The starting design was an antibody Fv set against a 1,4-alpha-glucan branching enzyme from Bacteroidota, possibly a single domain of it.

Target sequence: METSKQTSNHQQIKQWAEERNGVPTRIKGTGNSTSDGVLRIHFPEHSNADDFEEISWDDFFETFDDKNLNFLYQDEKEDGETSTFHKFVNKD

Starting heavy and light chains: VH: EVQLVESGGGLVQPGGSLRLSCAASGFTFSSYIMHWVRQATGKGLEWVSGIYFNGYSYYPDSVKGRFTISRENAKNSLYLQMNSLRAGDTAVYYCARNVWDESTYSELFDVWGQGTTVTVSS VL: DIQMTQSPSTLSASVGDRVTITCRASQSIVKFLAWYQQKPGKAPKLLIYKASILQSGVPSRFSGSGSGTEFTLTISSLQPDDFATYYCKQDLIDYTFGQGTKVEIK

This is the structural model for those sequences.
């Protein structure tokens, strides 16, 4: 069983997401005319896309850096299955 | 049966400190995010701290710098160290378990303890 | 910060009444809203999550609706067990509770 990890490294985040078929998104209605918004990684195997607006990784990481975020993630669940749990937290 | 039991509340003077504990049972404690939520007498609920599996903690501005959440996964225990206490910190303090629902991305505070009372008398 | 405002603060109702409680967010939270019930001297109990999904074991007379900034909790026919205080909570960015709505016997 693996504990949660943290990173701000863009390639680590992208790799973790894509290994799980995750796509970079923001929550619909939380952005405006810029690349702002509440970031999420959407996993189509586990939830529908109704709440999510797909964005590019470039836009995703621009928002991530602008908001001074860190990525908290879990590799495996309690039972050893692949986890999709993640959270964006302030570095400070 | 899933249970959370808080302890460590009491009467303390302004500027004082208390350490609250929450004993967890009936589930794999190390696999859950945990929170402290407080409620002043006759008032609403206020989230005051959260802690991830790995010990990463976070706080609203109202308690940041004064409160420290921690966990001992081997002991199934959650803690809240409260320093520089003020009259406004008087409340019942609950611990709560957070379940993240993968299909909705919702965070559910699905199990709560019965609370422990902290009174800060001026 | 996302602020959550409930109305009314208190309502009086009789057994059998249809009760509606509203919750307003200061900015869109899409459907990331939950409802909790609290009886005096007890811990809160989760009723509804994602605006409209009933938690297991919650009676079907409870329902939730809304999206964006406006949400409602409805009790279709109030029962004696339903006299309590109800709180909404957003979980889009951290966690903010509404100030509560107390449902009292008329």
């Amino acid at each position: 069983m693996e504990t949660s990890k943290q990173t701000s490294n863009h390639q680590q985040i992208k790799q973790w997401a894509e290994e799980r078929n995750g796509v970079p998104t923001r929550i619909k209605g939380t952005g405006n005319s810029t690349s702002d918004g509440v970031l999420r990684i959407h996993f189509p195997e586990h939830s529908n896309a109704d709440d999510f607006e797909e964005i590019s990784w470039d836009d995703f990481f621009e928002t991530f850096d602008d908001k001074n975020l860190n990525f908290l993630y879990q590799d495996e669940k309690e039972d050893g299955e692949t986890s999709t749990f993640h959270k964006f937290v302030n570095k400070d | 049966e899933v249970q959370l039991v808080e302890s460590g509340g009491g009467l303390v003077q302004p500027g004082g400190s208390l350490r609250l504990s929450c004993a967890a049972s009936g589930f794999t404690f190390s696999s859950y995010i945990m929170h402290w939520v407080r409620q002043a007498t006759g008032k609403g609920l206020e989230w005051v701290s959260g802690i991830y599996f790995n010990g990463y903690s976070y706080y609203p501005d109202s308690v940041k710098g004064r409160f420290t959440i921690s966990r001992e996964n081997a002991k199934n225990s959650l803690y809240l160290q409260m320093n520089s206490l003020r009259a406004g910190d008087t409340a019942v303090y609950y611990c709560a378990r957070n379940v993240w629902d993968e299909s909705t991305y919702s965070e559910l505070f699905d199990v709560w303890g019965q609370g422990t009372t902290v009174t800060v008398s001026s | 910060d996302i602020q959550m405002t409930q109305s009314p603060s208190t309502l009086s109702a009789s057994v059998g009444d249809r009760v509606t409680i509203t919750c307003r967010a200061s900015q869109s939270i899409v459907k990331f809203l939950a409802w909790y019930q609290q009886k005096p001297g007890k811990a809160p109990k989760l009723l509804i999550y994602k605006a409209s999904i009933l938690q297991s074991g919650v009676p079907s007379r409870f329902s939730g609706s809304g999206s964006g900034t406006e949400f409602t909790l409805t009790i279709s026919s109030l029962q004696p067990d339903d006299f309590a205080t109800y709180y909404c909570k957003q979980d889009l960015i951290d966690y903010t509770f509404g100030q509560g709505t107390k449902v009292e016997i008329k």

Residues are numbered sequentially along each chain, with no antibody numbering scheme. All structures were predicted, and each substitution was judged by a computed score for the interface, so nothing here was measured.

Heavy CDR-H2 lay across target S4, L72, F85 and V89, while CDR-H1 reached target E78. In CDR-H3, heavy W100 rested on target T84 and F85, and heavy Y105 sat among target R40, S47 and F52. The light chain covered target I27 and V38. Salt bridges joined heavy E102 to target K77, heavy E107 to target K87, and light K50 to target D51.

Each candidate was made from, and compared with, the best design so far, called the parent sequence.

## Candidate 1: CDR-H2 and CDR-H3

Heavy N54->Y + heavy Y105->W reduced predicted binding. Heavy 54 touched target S4 with either side chain. The tryptophan kept target R40 and F52 and reached H86, but gave up S47 and the hydrogen bonds to the backbone of target I41 and F43. Losing the tyrosine hydroxyl may explain the drop, though the two substitutions were not separated.

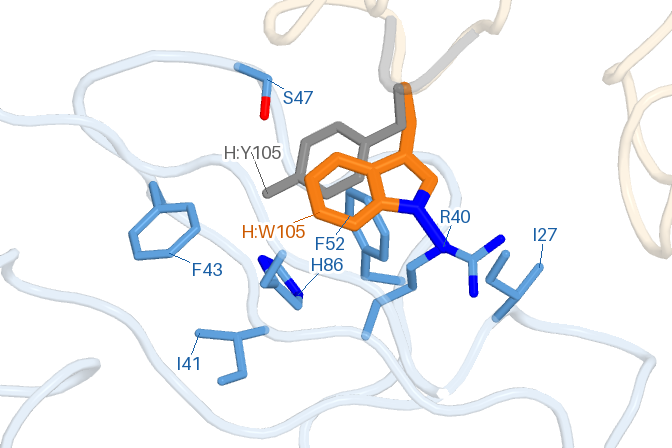
Heavy Y105->W near target R40, F43, F52 and H86, with the old side chain gray, the new one orange and target residues blue. The close-ups each come from a single predicted structure, whose polar contacts are dashed; the description keeps to bonds found in a majority of the models.

## Candidate 2: CDR-H1, CDR-H2 and CDR-L1

With heavy S31->R + heavy Y56->I + light S28->L, computed binding stayed about level. The arginine added hydrogen bonds to the backbone of target E76 and K77, and the leucine found target G29. The isoleucine kept target Q6 but lost V89 and a hydrogen bond to the N90 backbone. Gains and losses may have cancelled.

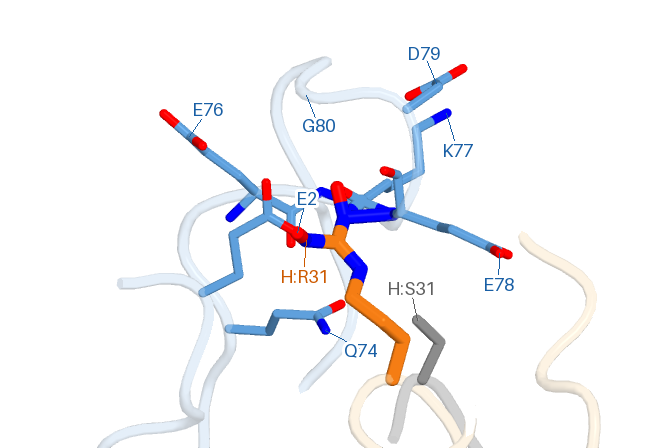
Heavy S31->R beside target E76, K77 and E78.

## Candidate 3: CDR-L3

Light Y95->F left predicted binding essentially unchanged. Removing the hydroxyl ended a hydrogen bond to target K87, but heavy Y52 formed one with that lysine, which may have compensated.

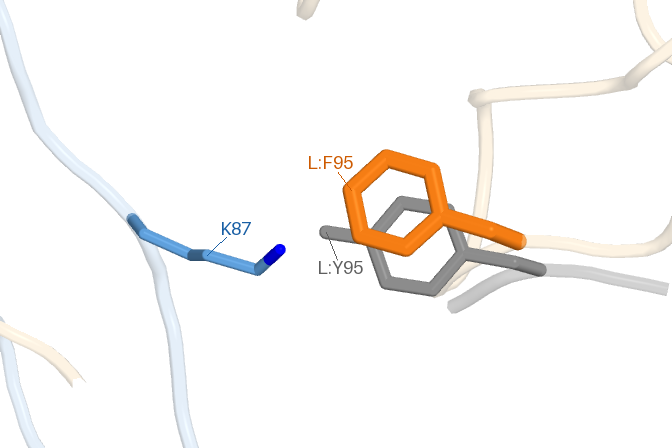
Light Y95->F with target K87.

## Candidate 4: CDR-H3

Heavy Y105->I was inferior by the score. The isoleucine retained only target F52, losing R40, S47 and the backbone hydrogen bonds. New contacts from heavy W100 to target T84 and H86 did not make up for this. As a lone substitution, it suggested that hydrophobicity was insufficient here, and that the site favored tyrosine's reach and polar tip.

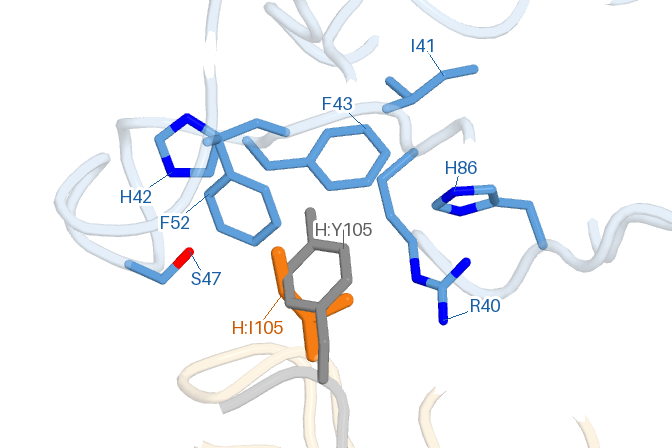
Heavy Y105->I among target R40, I41, F43, S47 and F52.

## Candidate 5: CDR-H2 and CDR-H3

The modelled interface deteriorated with heavy F53->G + heavy Y105->L. Glycine removed the ring that had lain against target S4, Q74 and F85. Leucine still met target R40 and F52, but its side chain could not hydrogen-bond to the target backbone. Either loss could have contributed.

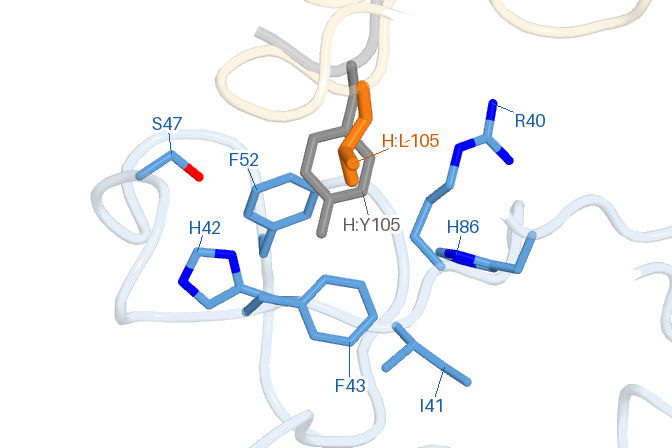
Heavy Y105->L near target R40, F43 and F52.

## Candidate 6: CDR-L1

Light V30->A improved predicted binding. The valine had leaned on target I27, whereas the alanine lay against target D51, and heavy Y105 gained contact with target F43. A smaller side chain may have let the loops settle more comfortably, although the contacts alone did not make the cause clear. This candidate became the parent sequence.

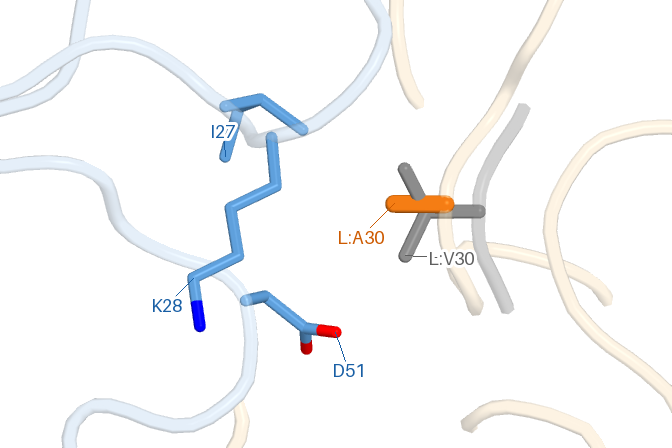
Light V30->A with target I27, K28 and D51.

## Candidate 7: CDR-H2 and CDR-H3

Heavy F53->W + heavy Y105->K was expected to be a much weaker binder. In this parent, heavy Y105 hydrogen-bonded to target H42, S47 and the F43 backbone, and also touched target F52. Lysine kept only a contact with F43, while the bulkier tryptophan held target F85 but lost S4. A flexible, charged chain was probably a poor stand-in for the tyrosine ring, though the tryptophan may have shared the blame.

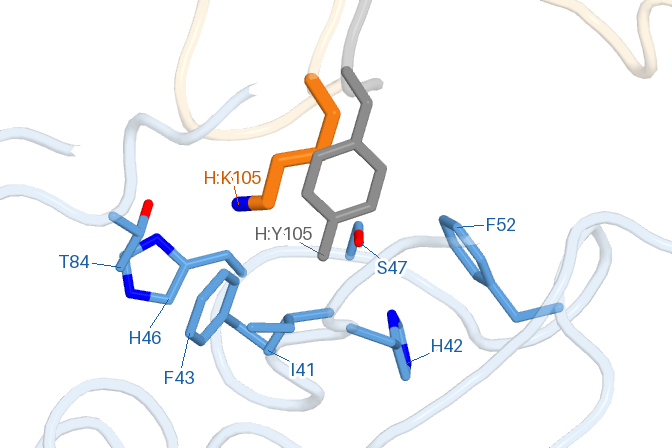
Heavy Y105->K near target H42, F43, S47 and F52.

## Candidate 8: CDR-H2

Heavy Y56->H made no clear difference to the score. Histidine preserved the contacts with target Q6 and V89 and added a hydrogen bond to Q6. An extra hydrogen bond need not pay, since polar groups give up bonds to water in forming it.

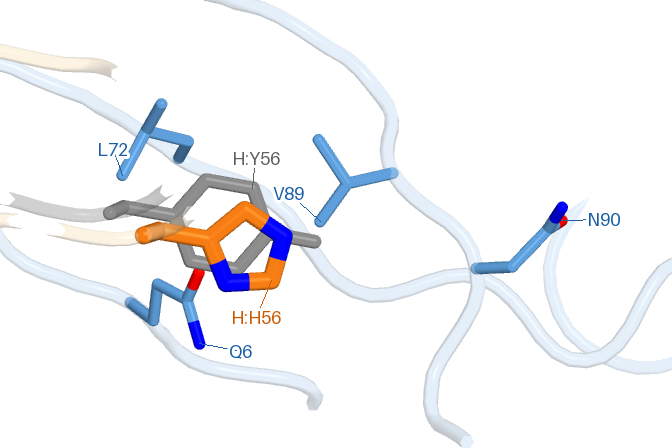
Heavy Y56->H beside target Q6 and V89.

## Candidate 9: CDR-L3

Light Y95->F, now on the parent carrying light A30, again left computed binding about the same. The hydrogen bond to target K87 vanished, and the phenylalanine had no lasting contact with the target. That bond appeared dispensable in both backgrounds.

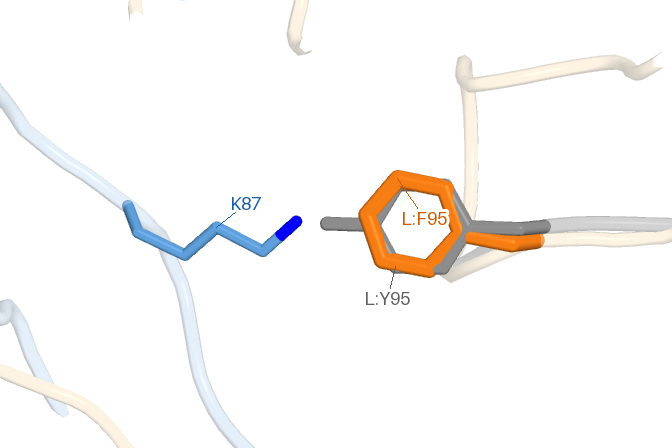
Light Y95->F shown with target K87.

## Candidate 10: CDR-H1, CDR-H3 and CDR-L3

Computed binding went down with heavy S31->N + heavy W100->N + light Y95->W. Hydrogen bonds from heavy 31 to target E78 and from light 95 to target K87 both disappeared. The small, polar asparagine at heavy 100 only grazed target F85, where tryptophan had covered both T84 and F85. That lost surface was a plausible cause, but was not tested alone.

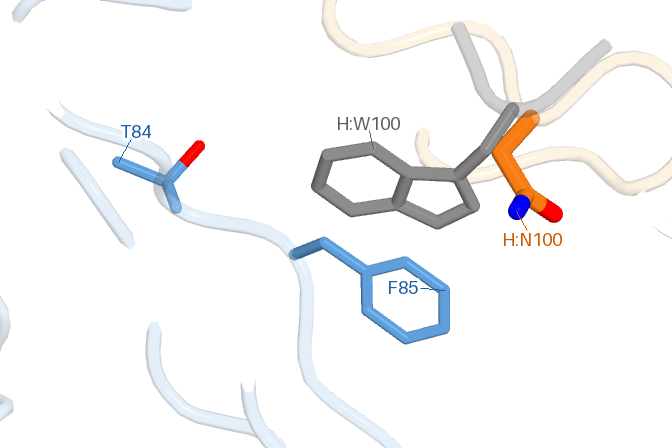
Heavy W100->N with target T84 and F85.

## Candidate 11: CDR-H1 and CDR-L1

Heavy S30->E + light F32->I gave a design expected to bind more weakly. Heavy 30 had only brushed target E2, and the glutamate, with the same charge as that neighbor, made no consistent contact. The isoleucine lost the phenylalanine's hold on target I27. The salt bridge from light K50 to target D51 and the backbone hydrogen bond from light L92 to target R40 also went, hinting that the ring had helped seat the light chain.

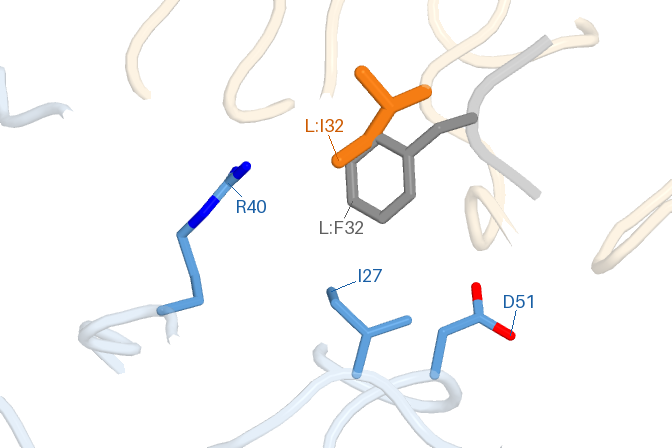
Light F32->I near target I27, R40 and D51.

## Candidate 12: CDR-H1

Heavy S31->Y + heavy Y32->S was superior by the score. At heavy 31, a hydrogen bond to target E78 gave way to a ring lying against target K77 and E78, whose long side chains offer nonpolar surface below their charged tips. Heavy 32 made no lasting target contact before or after, so any effect there was probably indirect. Both substitutions were carried into the new parent sequence.

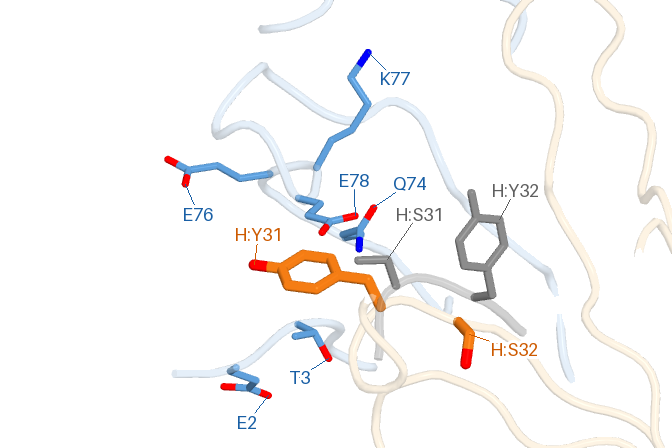
Heavy S31->Y + heavy Y32->S beside target K77 and E78.

## Candidate 13: CDR-H1 and CDR-H2

Predicted binding hardly moved with heavy Y31->S + heavy Y52->L. Serine recovered its hydrogen bond to target E78 but lost K77, and leucine kept target L72 while releasing K87. Since heavy 31 reverted here without an evident cost, the previous gain could not safely be assigned to its tyrosine alone.

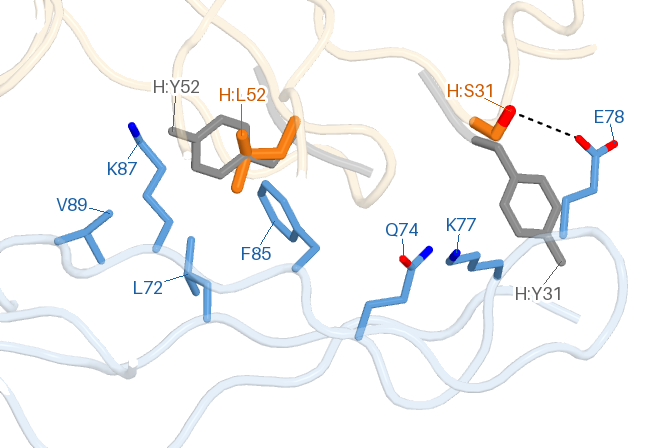
Heavy Y31->S + heavy Y52->L with target L72, K77, E78 and K87.

## Candidate 14: CDR-H2, CDR-H3 and CDR-L1

The modelled interface improved with heavy Y56->H + heavy E107->D + light K31->S. Histidine exchanged a hydrogen bond to the target N90 backbone for one to Q6, kept V89 and added L72. The shorter aspartate maintained the salt bridge with target K87. Serine hydrogen-bonded to target D51, which the lysine had scarcely reached, and light F32 also gained contact with D51.

The histidine had been neutral by itself on an earlier parent, so the benefit may have come from the other substitutions or from the combination. All three entered the parent sequence.

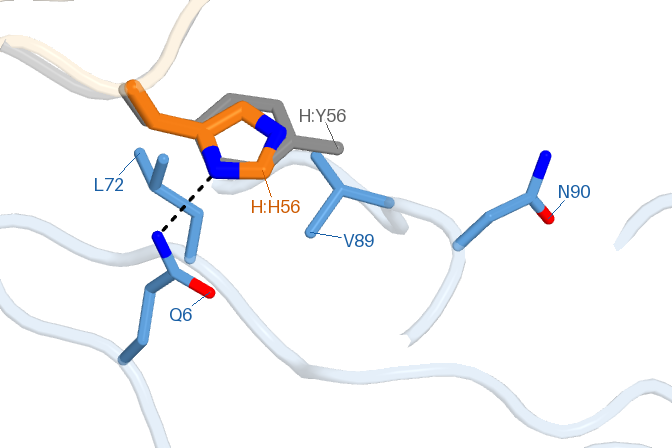
Heavy Y56->H among target Q6, L72, V89 and N90.

## Candidate 15: CDR-H3

For heavy S103->T, the score was effectively unchanged. Both side chains only skimmed target H46 and S47, so the added methyl group had little to engage. Neighboring heavy E102 lost some contact with target T84 without an apparent penalty.

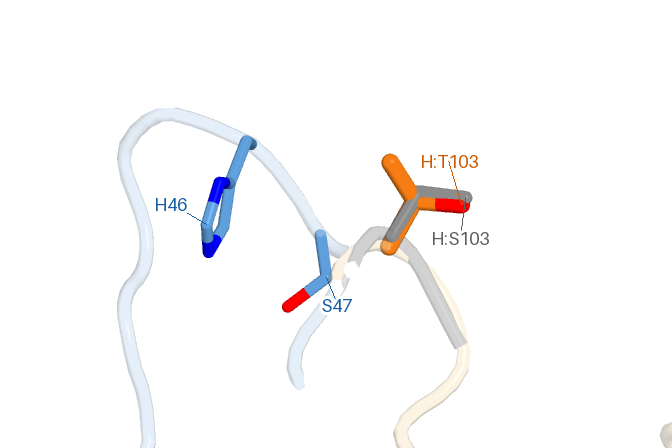
Heavy S103->T next to target H46 and S47.

## Candidate 16: CDR-H2 and CDR-L1

Heavy Y52->P + heavy F53->L + light S31->N sharply reduced predicted binding. Proline kept target L72 and F85 but lost K87 and V89. Leucine met target Q74 in place of T3, S4 and F85, and asparagine lost the hydrogen bond to target D51. Removing adjacent rings while constraining the backbone with proline may have disturbed CDR-H2, but no substitution was isolated.

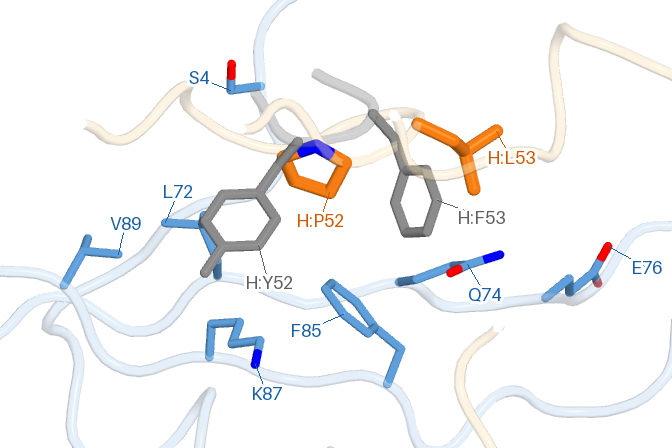
Heavy Y52->P + heavy F53->L near target S4, L72, Q74, F85 and V89.

## Candidate 17: CDR-H1 and CDR-H3

With heavy T28->G + heavy W100->M, computed binding fell. Glycine gave up the threonine's hydrogen bond and close contact with target E78. Methionine still reached target F85 but not T84, and heavy E102 also loosened from T84. Both replacements of heavy W100 thus came with lower scores, consistent with a need for a broad ring, though neither was made alone.

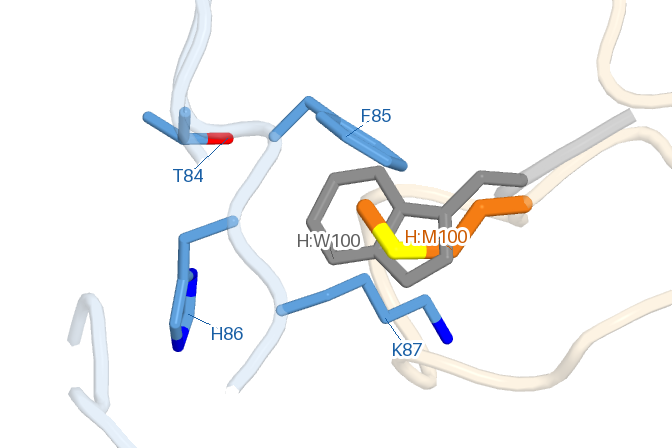
Heavy W100->M with target T84 and F85.

## Candidate 18: CDR-H2

Heavy Y52->F was on a par with the parent sequence by the score. Phenylalanine reproduced the contacts with target L72, F85, K87 and V89, suggesting that the hydroxyl added little on this largely nonpolar patch.

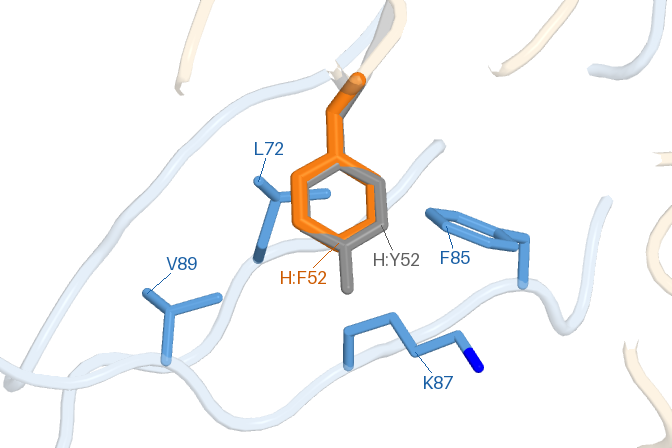
Heavy Y52->F against target L72, F85, K87 and V89.

## The resulting design

Candidate 14 was the best overall. It carried heavy S31->Y + heavy Y32->S + heavy Y56->H + heavy E107->D + light V30->A + light K31->S. Its interface was modelled with confidence, and its predicted binding was far better than that of the starting design.

Final heavy and light chains: VH: EVQLVESGGGLVQPGGSLRLSCAASGFTFSYSIMHWVRQATGKGLEWVSGIYFNGHSYYPDSVKGRFTISRENAKNSLYLQMNSLRAGDTAVYYCARNVWDESTYSDLFDVWGQGTTVTVSS VL: DIQMTQSPSTLSASVGDRVTITCRASQSIASFLAWYQQKPGKAPKLLIYKASILQSGVPSRFSGSGSGTEFTLTISSLQPDDFATYYCKQDLIDYTFGQGTKVEIK

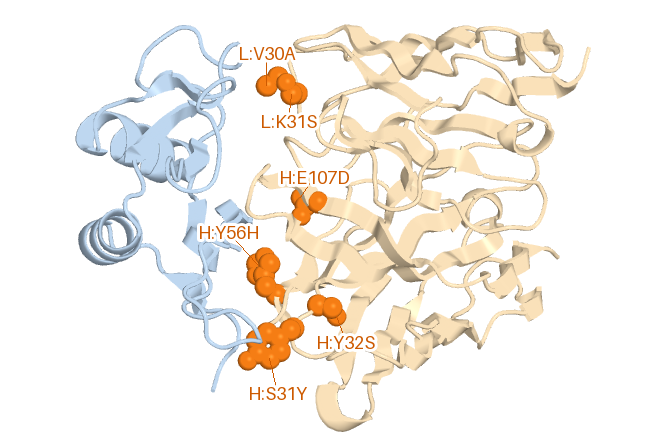
The whole final complex, with the target pale blue, the binder pale orange and side chains that differ from the start as orange spheres.

## What this target wants

The predictions favored tyrosine at heavy 105, with its ring against target F43 and F52 and its hydroxyl available for hydrogen bonding. Every candidate that replaced it scored lower. They also supported keeping heavy F53 and W100 around target F85, and light F32 on target I27, although this evidence came from combined substitutions. Heavy 52 accepted tyrosine, phenylalanine or, in one combination, leucine, and heavy 56 accepted tyrosine or histidine.

Near target D51, the predictions favored small residues: alanine at light 30 and, less certainly, serine at light 31, alongside the salt bridge from light K50. The best design also kept acidic residues at heavy 102 and 107 facing target K77 and K87, with heavy T28 and Y31 against target E78. Heavy Y31 and S32 had helped as a pair.

The hydroxyls of light Y95 and heavy Y52 appeared optional, and added hydrogen bonds did not reliably raise the score. The changes to avoid, by these predictions, were replacing heavy Y105, stripping the rings from heavy 53, heavy 100 or light 32, and probably placing proline at heavy 52.